A nanobody against a Roseibium DUF3168 protein

The target was a DUF3168 domain-containing protein from Roseibium, and the sequence used may be just one domain of it.

Target sequence: MSGPSAELALRKALLARLNGSGVLSAQMGPEGICDVPARGQAFPFLSLEALGSKPLLSDPSEGLVHDLRLQVLSRAPSRDEVLTLMEEASGQILDGALTLDGHHLVGLQLSGRSTALMRDGRTFRGVIELRAVTEPLV

The binder was a nanobody, numbered here sequentially along its chain.

Starting sequence: QVQLQESGGGLVQAGGSLRLSCAASGNTSSLFLMGWYRQAPGKEREFVAAIATSGYTIYADSVKGRFTISRDNAKNTVYLQMNSLKPEDTAVYYCASLARRYWGQGTQVTVSS

Predicted starting complex, target first:
Amino acid sequence: MSGPSAELALRKALLARLNGSGVLSAQMGPEGICDVPARGQAFPFLSLEALGSKPLLSDPSEGLVHDLRLQVLSRAPSRDEVLTLMEEASGQILDGALTLDGHHLVGLQLSGRSTALMRDGRTFRGVIELRAVTEPLV
Amino acid sequence: QVQLQESGGGLVQAGGSLRLSCAASGNTSSLFLMGWYRQAPGKEREFVAAIATSGYTIYADSVKGRFTISRDNAKNTVYLQMNSLKPEDTAVYYCASLARRYWGQGTQVTVSS
């Protein structure tokens, strides 16, 4: 019954779900939704910035709580683009259950969103924070 | 809950124009991003255009320069102006809200050569 880790399954399912968005694909292109942005990655893009996991109870074999952070980076002249893309990404992720290979997704919630103009004065960064709870299937 | 009603489809010759409308009713205060999708026979539904309440627009590459999406926030209505139509634009056009939880019934657009 050995399958992918919960973290791997969750990352894979999230990236696949986001790649299914016609809105995101049209604005970001085929390589704009990524785990790690390529050198010279075109704006706008979305990446998985962080994923951390803790046991739900004292024994991780009974389940895990995951905190994930996605980021959207935009060079548009206002934050309208980053806000629009964050709304679409959030909606796409939360539109129905995700299927995880080898795990049951007990819950997935938006835990936070924020935007900021970065220190370079020209890049807007949008952050989407998610909380997921998983259990082993078997 | 939200209901979406498309109108304005029909038969048009290649090179012609049509304007589609999508009227939203119900709890429309949550409709930040609205858009149009289309599905041709035997093909998967594909993205066409989207517009946020701010007026920010996104277009599929296949329609850029020919289609214009707009919205009237006071009327909760989104429009798709389709110019320079081609036979490959033939499809059922669906209005959609963010997260695709709300879909219209679709309106047929047929472009004859």
């Amino acid at each position: 019954m050995s399958g992918p880790s919960a973290e791997l399954a969750l990352r894979k399912a999230l990236l696949a779900r986001l790649n299914g968005s016609g809105v995101l694909s049209a604005q970001m292109g085929p390589e704009g939704i990524c785990d790690v942005p390529a050198r010279g990655q075109a704006f706008p893009f979305l990446s998985l910035e962080a994923l951390g996991s803790k046991p739900l109870l004292s024994d991780p074999s009974e389940g895990l709580v995951h905190d994930l952070r996605l980021q959207v980076l935009s060079r548009a002249p206002s934050r309208d683009e980053v806000l629009t893309l964050m709304e679409e990404a959030s909606g796409q992720i939360l539109d129905g259950a995700l299927t995880l290979d080898g795990h049951h997704l007990v819950g997935l919630q938006l835990s936070g969103r924020s935007t900021a103009l970065m220190r370079d004065g020209r890049t807007f960064r949008g952050v989407i924070e998610l909380r997921a709870v998983t259990e082993p299937l078997v | 809950q939200v209901q979406l009603q498309e109108s304005g489809g029909g038969l048009v010759q290649a090179g012609g124009s049509l304007r589609l409308s999508c009227a939203a009713s119900g709890n429309t205060s949550s409709l930040f991003l609205m858009g149009w999708y289309r599905q041709a026979p035997g093909k998967e539904r594909e993205f066409v255009a989207a517009i946020a309440t701010s007026g920010y627009t996104i277009y599929a590459d296949s329609v850029k320069g020919r289609f214009t999406i707009s919205r009237d926030n006071a009327k909760n209505t989104v429009y798709l102006q389709m110019n320079s139509l081609k036979p490959e634009d033939t499809a059922v056009y669906y209005c959609a809200s963010l997260a695709r939880r709300y879909w219209g019934q679709g309106t047929q657009v047929t472009v004859s050569s």

The site was mostly helical. One stretch of the target offered small and nonpolar side chains at Gly22, Val23 and Ala26, followed by Gln27. Another set the acidic Asp80, Glu81, Glu87 and Glu88 around Thr84 and Leu85, then continued through Gly91 and Gln92 to Asp95 in a loop. Every structure and outcome here reflects a computer's prediction of the interface, and none was measured in a lab.

At the start, the binder's framework Phe47 covered target Gly22, Val23 and Ala26. Phe32 and Leu33 in CDR1, with Ala52 and Tyr56 in CDR2, gathered around target Thr84, while Ile58 leaned on target Gln27. In CDR3, Ala99 met target Gly91, and Arg100 reached target Glu88 and Gln92. Each trial edited the best binder so far, the current lead.

The thing to know about the first edit, p.Thr53Val in CDR2, is that it strengthened the predicted interaction. Swapping a hydroxyl for a methyl created no lasting contact there, so the effect was presumably indirect. Elsewhere, binder Leu33, Tyr56 and Ala99 picked up target Glu88, Asp80 and Glu87, respectively, while Ala99 left Gly91 and Arg100 lost its hydrogen bond to Gln92. This variant became the current lead.

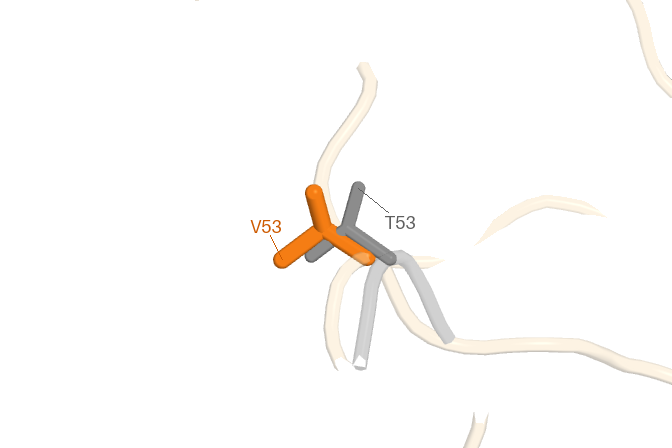
The p.Thr53Val edit, with no target residue near enough to draw; close-ups show old side chains in gray, new ones in orange and target residues in blue. Only one of the repeated predictions is pictured each time, with dashes for its possible hydrogen bonds; only those that persist from model to model count as bonds in the text.

Here's what p.Ser29Phe in CDR1 and p.Leu98Ile in CDR3 did together: they raised predicted affinity. Phe29 only grazed target Glu87, which serine had not steadily reached. Leu98 had brushed target Val23 and Glu88, whereas Ile98 settled against Val23, a natural hydrophobic partner. Binder Arg101 gained a hydrogen bond to the backbone of target Glu88, though Leu33, Ala52 and Tyr56 each gave up some packing. Neither edit could be credited alone, and both were carried forward.

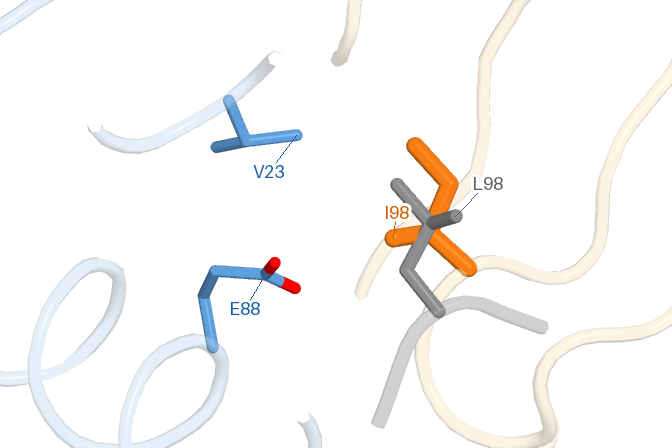
The p.Leu98Ile edit with target Val23 and Glu88.

Of the current lead and its CDR3 variant p.Ala99Ser, neither was the clearly better predicted binder. Ala99 by now had no stable contact, and serine merely skimmed target Glu87. An added hydroxyl at the fringe apparently mattered little, and the current lead stayed.

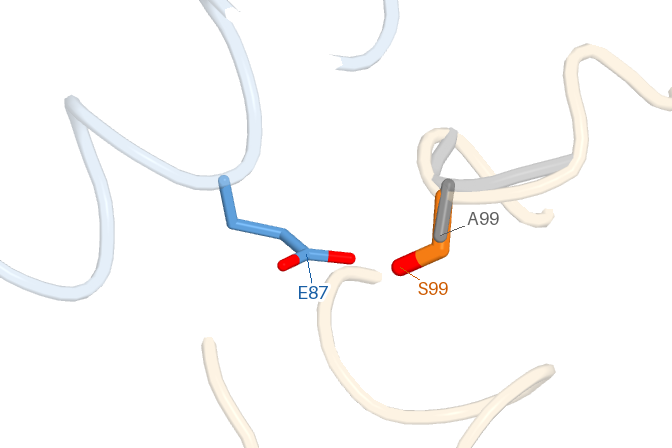
The p.Ala99Ser edit with target Glu87.

The thing to know about p.Ile58Tyr in CDR2 is that it greatly weakened the modelled interaction. Isoleucine had rested against target Gln27, and with tyrosine the binder could not be placed reliably. The longer, rigid ring may have been too much for the space beside that helix. The edit was dropped.

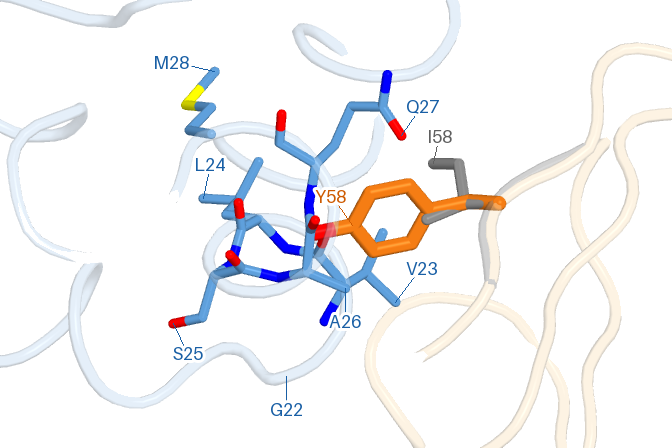
The p.Ile58Tyr edit, overlaid on the current lead's pose, with target residues Gly22 through Met28.

Here's what p.Phe29Leu, p.Phe32Tyr and p.Arg101Lys did: they lowered predicted affinity sharply. Leu29 lost the faint touch on target Glu87, while Tyr32 kept phenylalanine's packing on Thr84 and Glu87. The big change was in CDR3. Arg101 had formed salt bridges with target Glu88 and Asp95, hydrogen bonded to Gln92 and the Glu88 backbone, and lain along Gly91. Lysine held none of this. It keeps the charge but lacks the flat guanidinium group that can engage several partners, making it a likely, though unproven, culprit. The set was discarded.

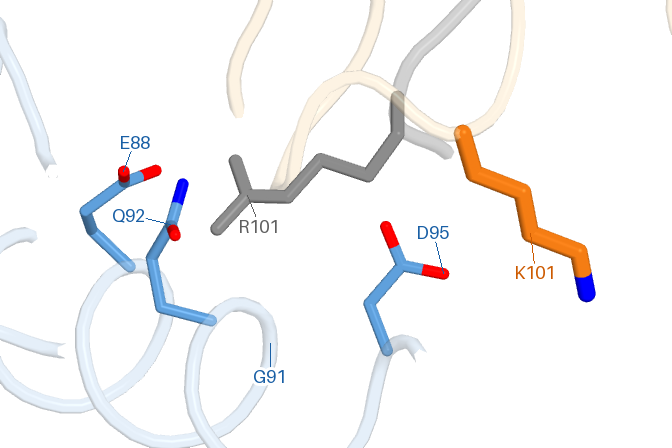
The p.Arg101Lys edit with target Glu88, Gly91, Gln92 and Asp95.

Between the current lead and p.Tyr59Phe in CDR2, the better predicted binder was the current lead. Either ring only grazed target Ala26, yet without the hydroxyl, binder Arg101 lost its hydrogen bond to the target's Glu88 backbone. The local contacts did not explain that link, and Tyr59 stayed.

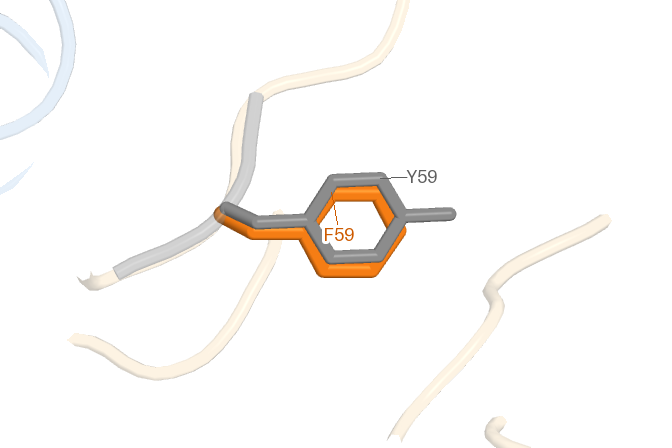
The p.Tyr59Phe edit, with no target residue close enough to draw.

The thing to know about p.Arg100Ser in CDR3 is that it weakened the computed interaction a great deal. Arg100 no longer held the target steadily, and serine did not either. Even so, the pose shifted, binder Phe32 came off target Thr84, and Arg101 lost its hydrogen bond to target Gln92. In this setting, the arginine may have supported the arrangement indirectly. The current lead was unchanged.

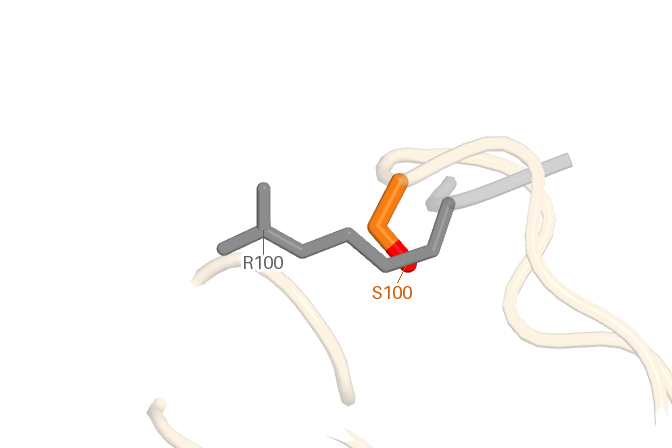
The p.Arg100Ser edit, with no target residue within drawing range.

Here's what p.Tyr56Leu, p.Ala99Ser and p.Arg100Ser did in combination: they raised predicted affinity. Leucine in CDR2 gave up tyrosine's hydrogen bonds to target Gln27 and Glu81 but still packed against Glu81 and Thr84, and binder Ile58 gained target Ala26. Neither serine made a lasting contact. Separately, one serine edit had been neutral and the other very costly, so their effects evidently depended on context. The smaller leucine may have let CDR2 sit more snugly, but it was never tried alone. All three edits entered the current lead.

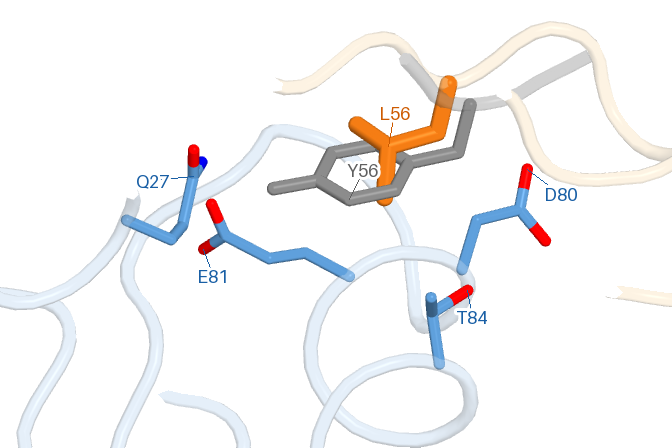
The p.Tyr56Leu edit with target Gln27, Asp80, Glu81 and Thr84.

Of the current lead and the CDR1 variant p.Phe32His, the current lead was expected to bind better. Histidine offered a hydrogen bond to target Glu87 in place of phenylalanine's packing on Thr84 and Glu87. Binder Arg101 also lost its hydrogen bond to the target's Gly91 backbone and its packing on Gln92. The polar contact seemed a poor trade for a broad nonpolar ring, so Phe32 remained.

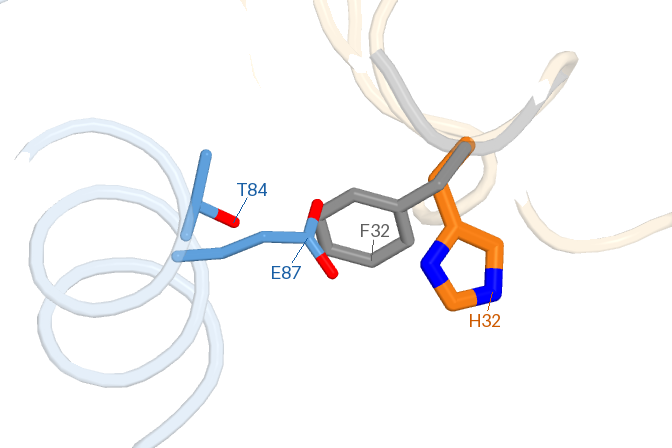
The p.Phe32His edit with target Thr84 and Glu87.

The thing to know about p.Ile58Tyr paired with p.Arg101Lys is that they severely weakened the predicted interaction. Ile58 had covered target Ala26 and Gln27, while Arg101 had spanned Glu88 to Asp95. No dependable pose emerged. The result agreed with the earlier trials containing either edit, though it could not divide the blame, and neither was kept.

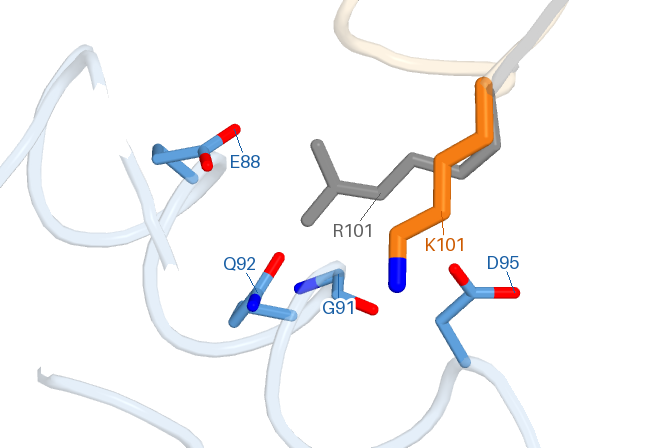
The p.Arg101Lys edit, overlaid on the current lead's pose, with target Glu88, Gly91, Gln92 and Asp95.

Here's what p.Phe32Asn, p.Leu33Lys and p.Ile58Ser did: they cut predicted affinity steeply. The original side chains had packed around target Thr84 and Glu87 and against Ala26 and Gln27. With all three made polar, the binder's placement became uncertain. Even on an acidic surface, an added lysine apparently could not make up for the lost hydrophobic cover. These edits were set aside.

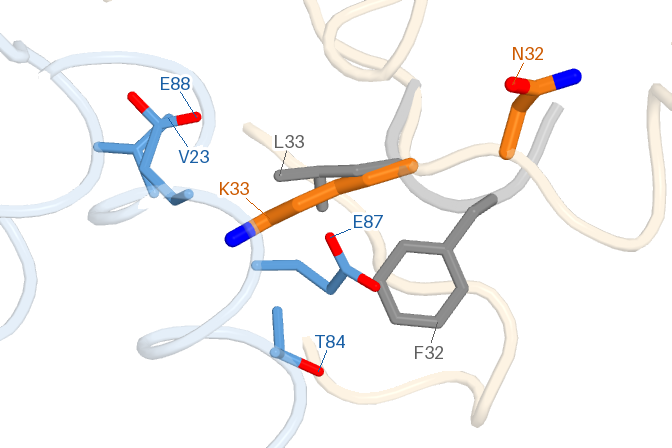
The p.Leu33Lys and p.Phe32Asn edits, overlaid on the current lead's pose, with target Val23, Thr84, Glu87 and Glu88.

Between the current lead and the reversion p.Val53Thr, the prediction favored neither. As before, neither side chain held on to the target. Valine's early advantage seemed to depend on the surrounding sequence, but with nothing gained by reverting, it stayed.

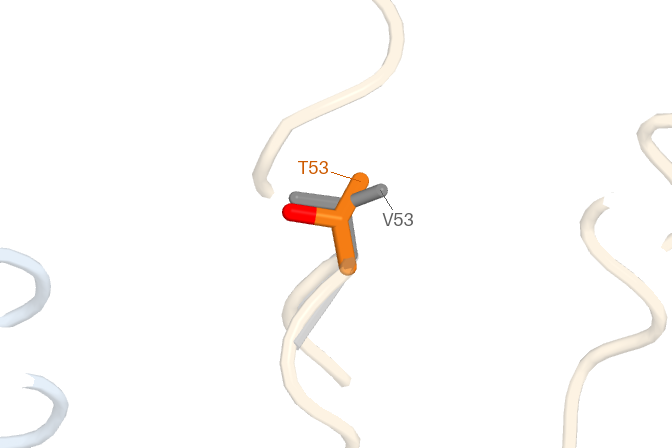
The p.Val53Thr edit, with no target residue near enough to show.

The thing to know about p.Phe29Ile, p.Phe32Tyr and p.Tyr59Trp is that together they greatly weakened the modelled interaction. Ile29 lost the light touch on target Glu87, and this time Tyr32 held neither Thr84 nor Glu87. Trp59, like tyrosine, just brushed target Ala26. Binder Arg101 gained a salt bridge to target Asp95 but lost its bond to the Glu88 backbone, and Ile58 left Ala26. The extra charge pair apparently could not offset the looser fit, and the current lead stood.

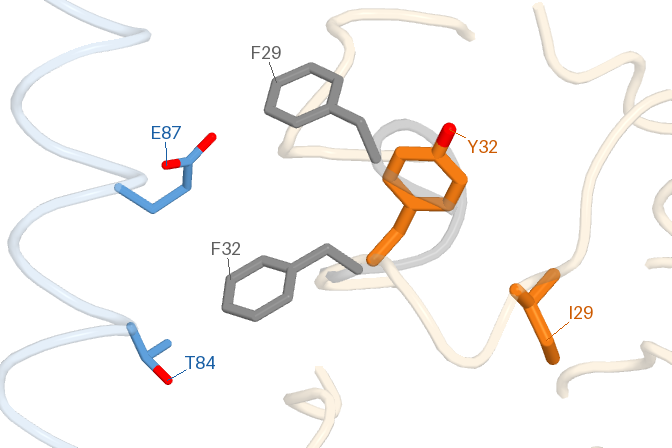
The p.Phe32Tyr and p.Phe29Ile edits with target Thr84 and Glu87.

Here's what p.Ser54Arg in CDR2 did: it lowered predicted affinity drastically. Serine had sat against target Asp80. Arginine might seem a good partner for that acid, but no trustworthy pose resulted. Perhaps the gap was too tight for so long a side chain. Ser54 was retained.

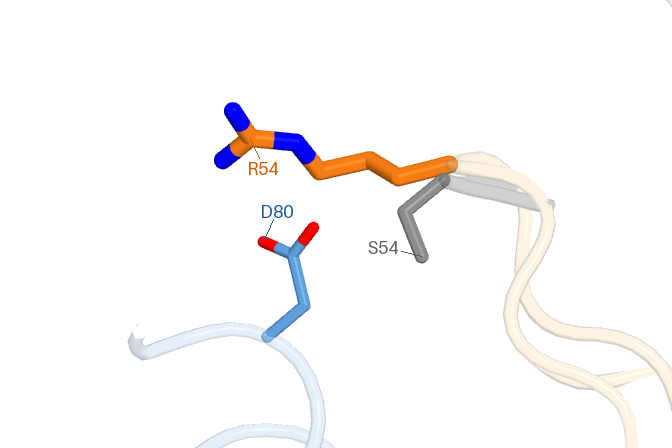
The p.Ser54Arg edit, overlaid on the current lead's pose, with target Asp80.

Of the current lead and a variant carrying p.Leu33Trp, p.Ala52Lys and p.Ile98Leu, the better predicted binder was the current lead, by far. Leu33 had packed on target Thr84, Ala52 had grazed it, and Ile98 had rested on target Val23. The variant found no convincing placement. Two bulkier side chains near Thr84 may have crowded the interface, although no edit was isolated. None was adopted.

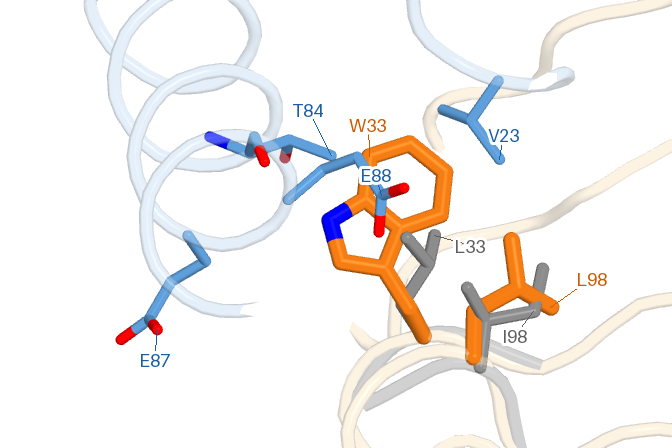
The p.Leu33Trp and p.Ile98Leu edits, overlaid on the current lead's pose, with target Val23, Thr84, Glu87 and Glu88.

The thing to know about p.Leu33Pro in CDR1 is that it badly weakened the predicted interaction. Leucine had reached target Thr84, and with proline the pose was unresolved. Proline shortens that reach, restricts the backbone and removes an amide hydrogen, any of which could have mattered. Leu33 stayed.

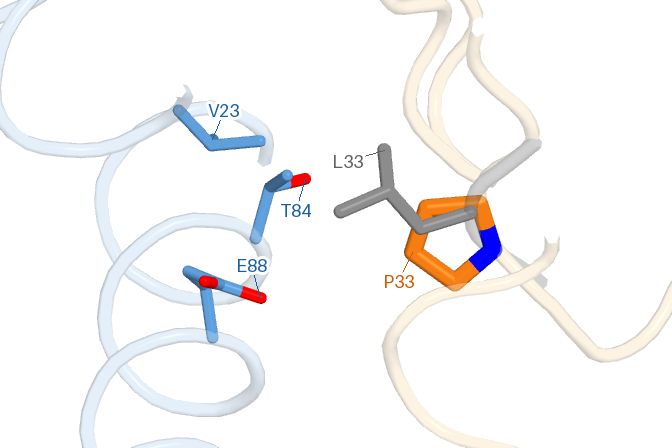
The p.Leu33Pro edit, overlaid on the current lead's pose, with target Val23, Thr84 and Glu88.

Here's what p.Ser54Arg, p.Tyr59His and p.Ile98Ala did: they brought expected affinity far down. The replaced residues had met target Asp80, Ala26 (faintly) and Val23, respectively, and the variant had no reliable pose. The arginine edit had done as much alone, so this said little about the other two. All were dropped.

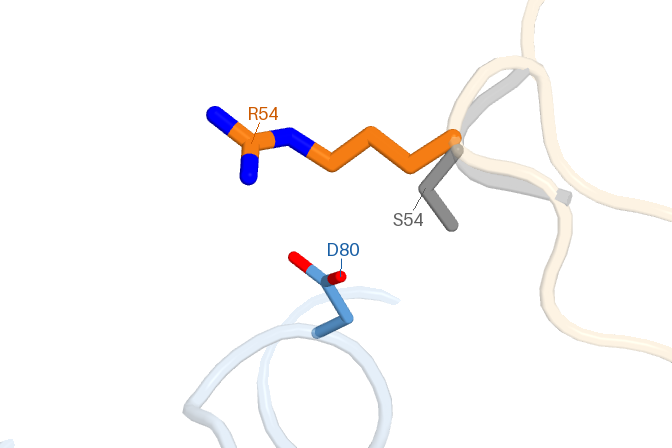
The p.Ser54Arg edit, overlaid on the current lead's pose, with target Asp80.

The best design overall came from the eighth trial and carried p.Ser29Phe, p.Thr53Val, p.Tyr56Leu, p.Leu98Ile, p.Ala99Ser and p.Arg100Ser. It was predicted to bind far better than the starting nanobody, with a confidently modelled interface.

Final sequence: QVQLQESGGGLVQAGGSLRLSCAASGNTFSLFLMGWYRQAPGKEREFVAAIAVSGLTIYADSVKGRFTISRDNAKNTVYLQMNSLKPEDTAVYYCASISSRYWGQGTQVTVSS

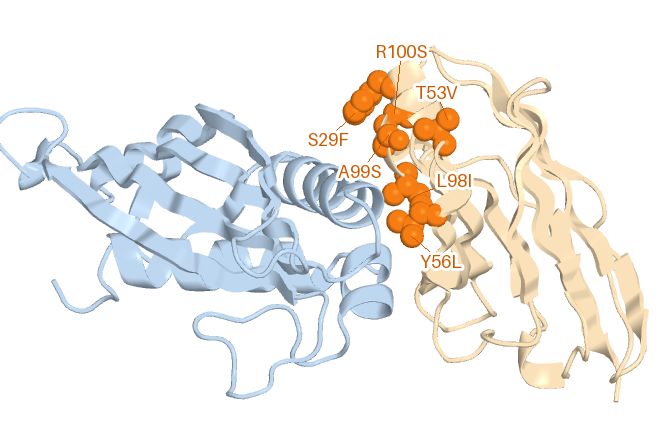
The whole final complex, with the target in pale blue, the binder in pale orange and side chains that differ from the start as orange spheres.

So what did this target want? The predictions favored close nonpolar packing, even on its acidic face. Binder Phe32, Leu33 and Leu56 surrounded target Thr84, with a small Ser54 beside Asp80. Binder Phe47, which was never varied, joined Ile58 and Ile98 in covering the target's Gly22 to Gln27 stretch. The main polar anchor was binder Arg101, with a salt bridge to target Glu88 and hydrogen bonds to Gln92 and the backbone of Glu88 and Gly91.

The predictions also favored keeping binder Tyr59, and tolerated either residue tried at 53 and 99, while serine at 100 worked only alongside other edits. They argued against histidine at 32, proline at 33, arginine at 54 and tyrosine at 58. On evidence from combined edits only, they also discouraged lysine at 101 and bulky or charged additions around target Thr84.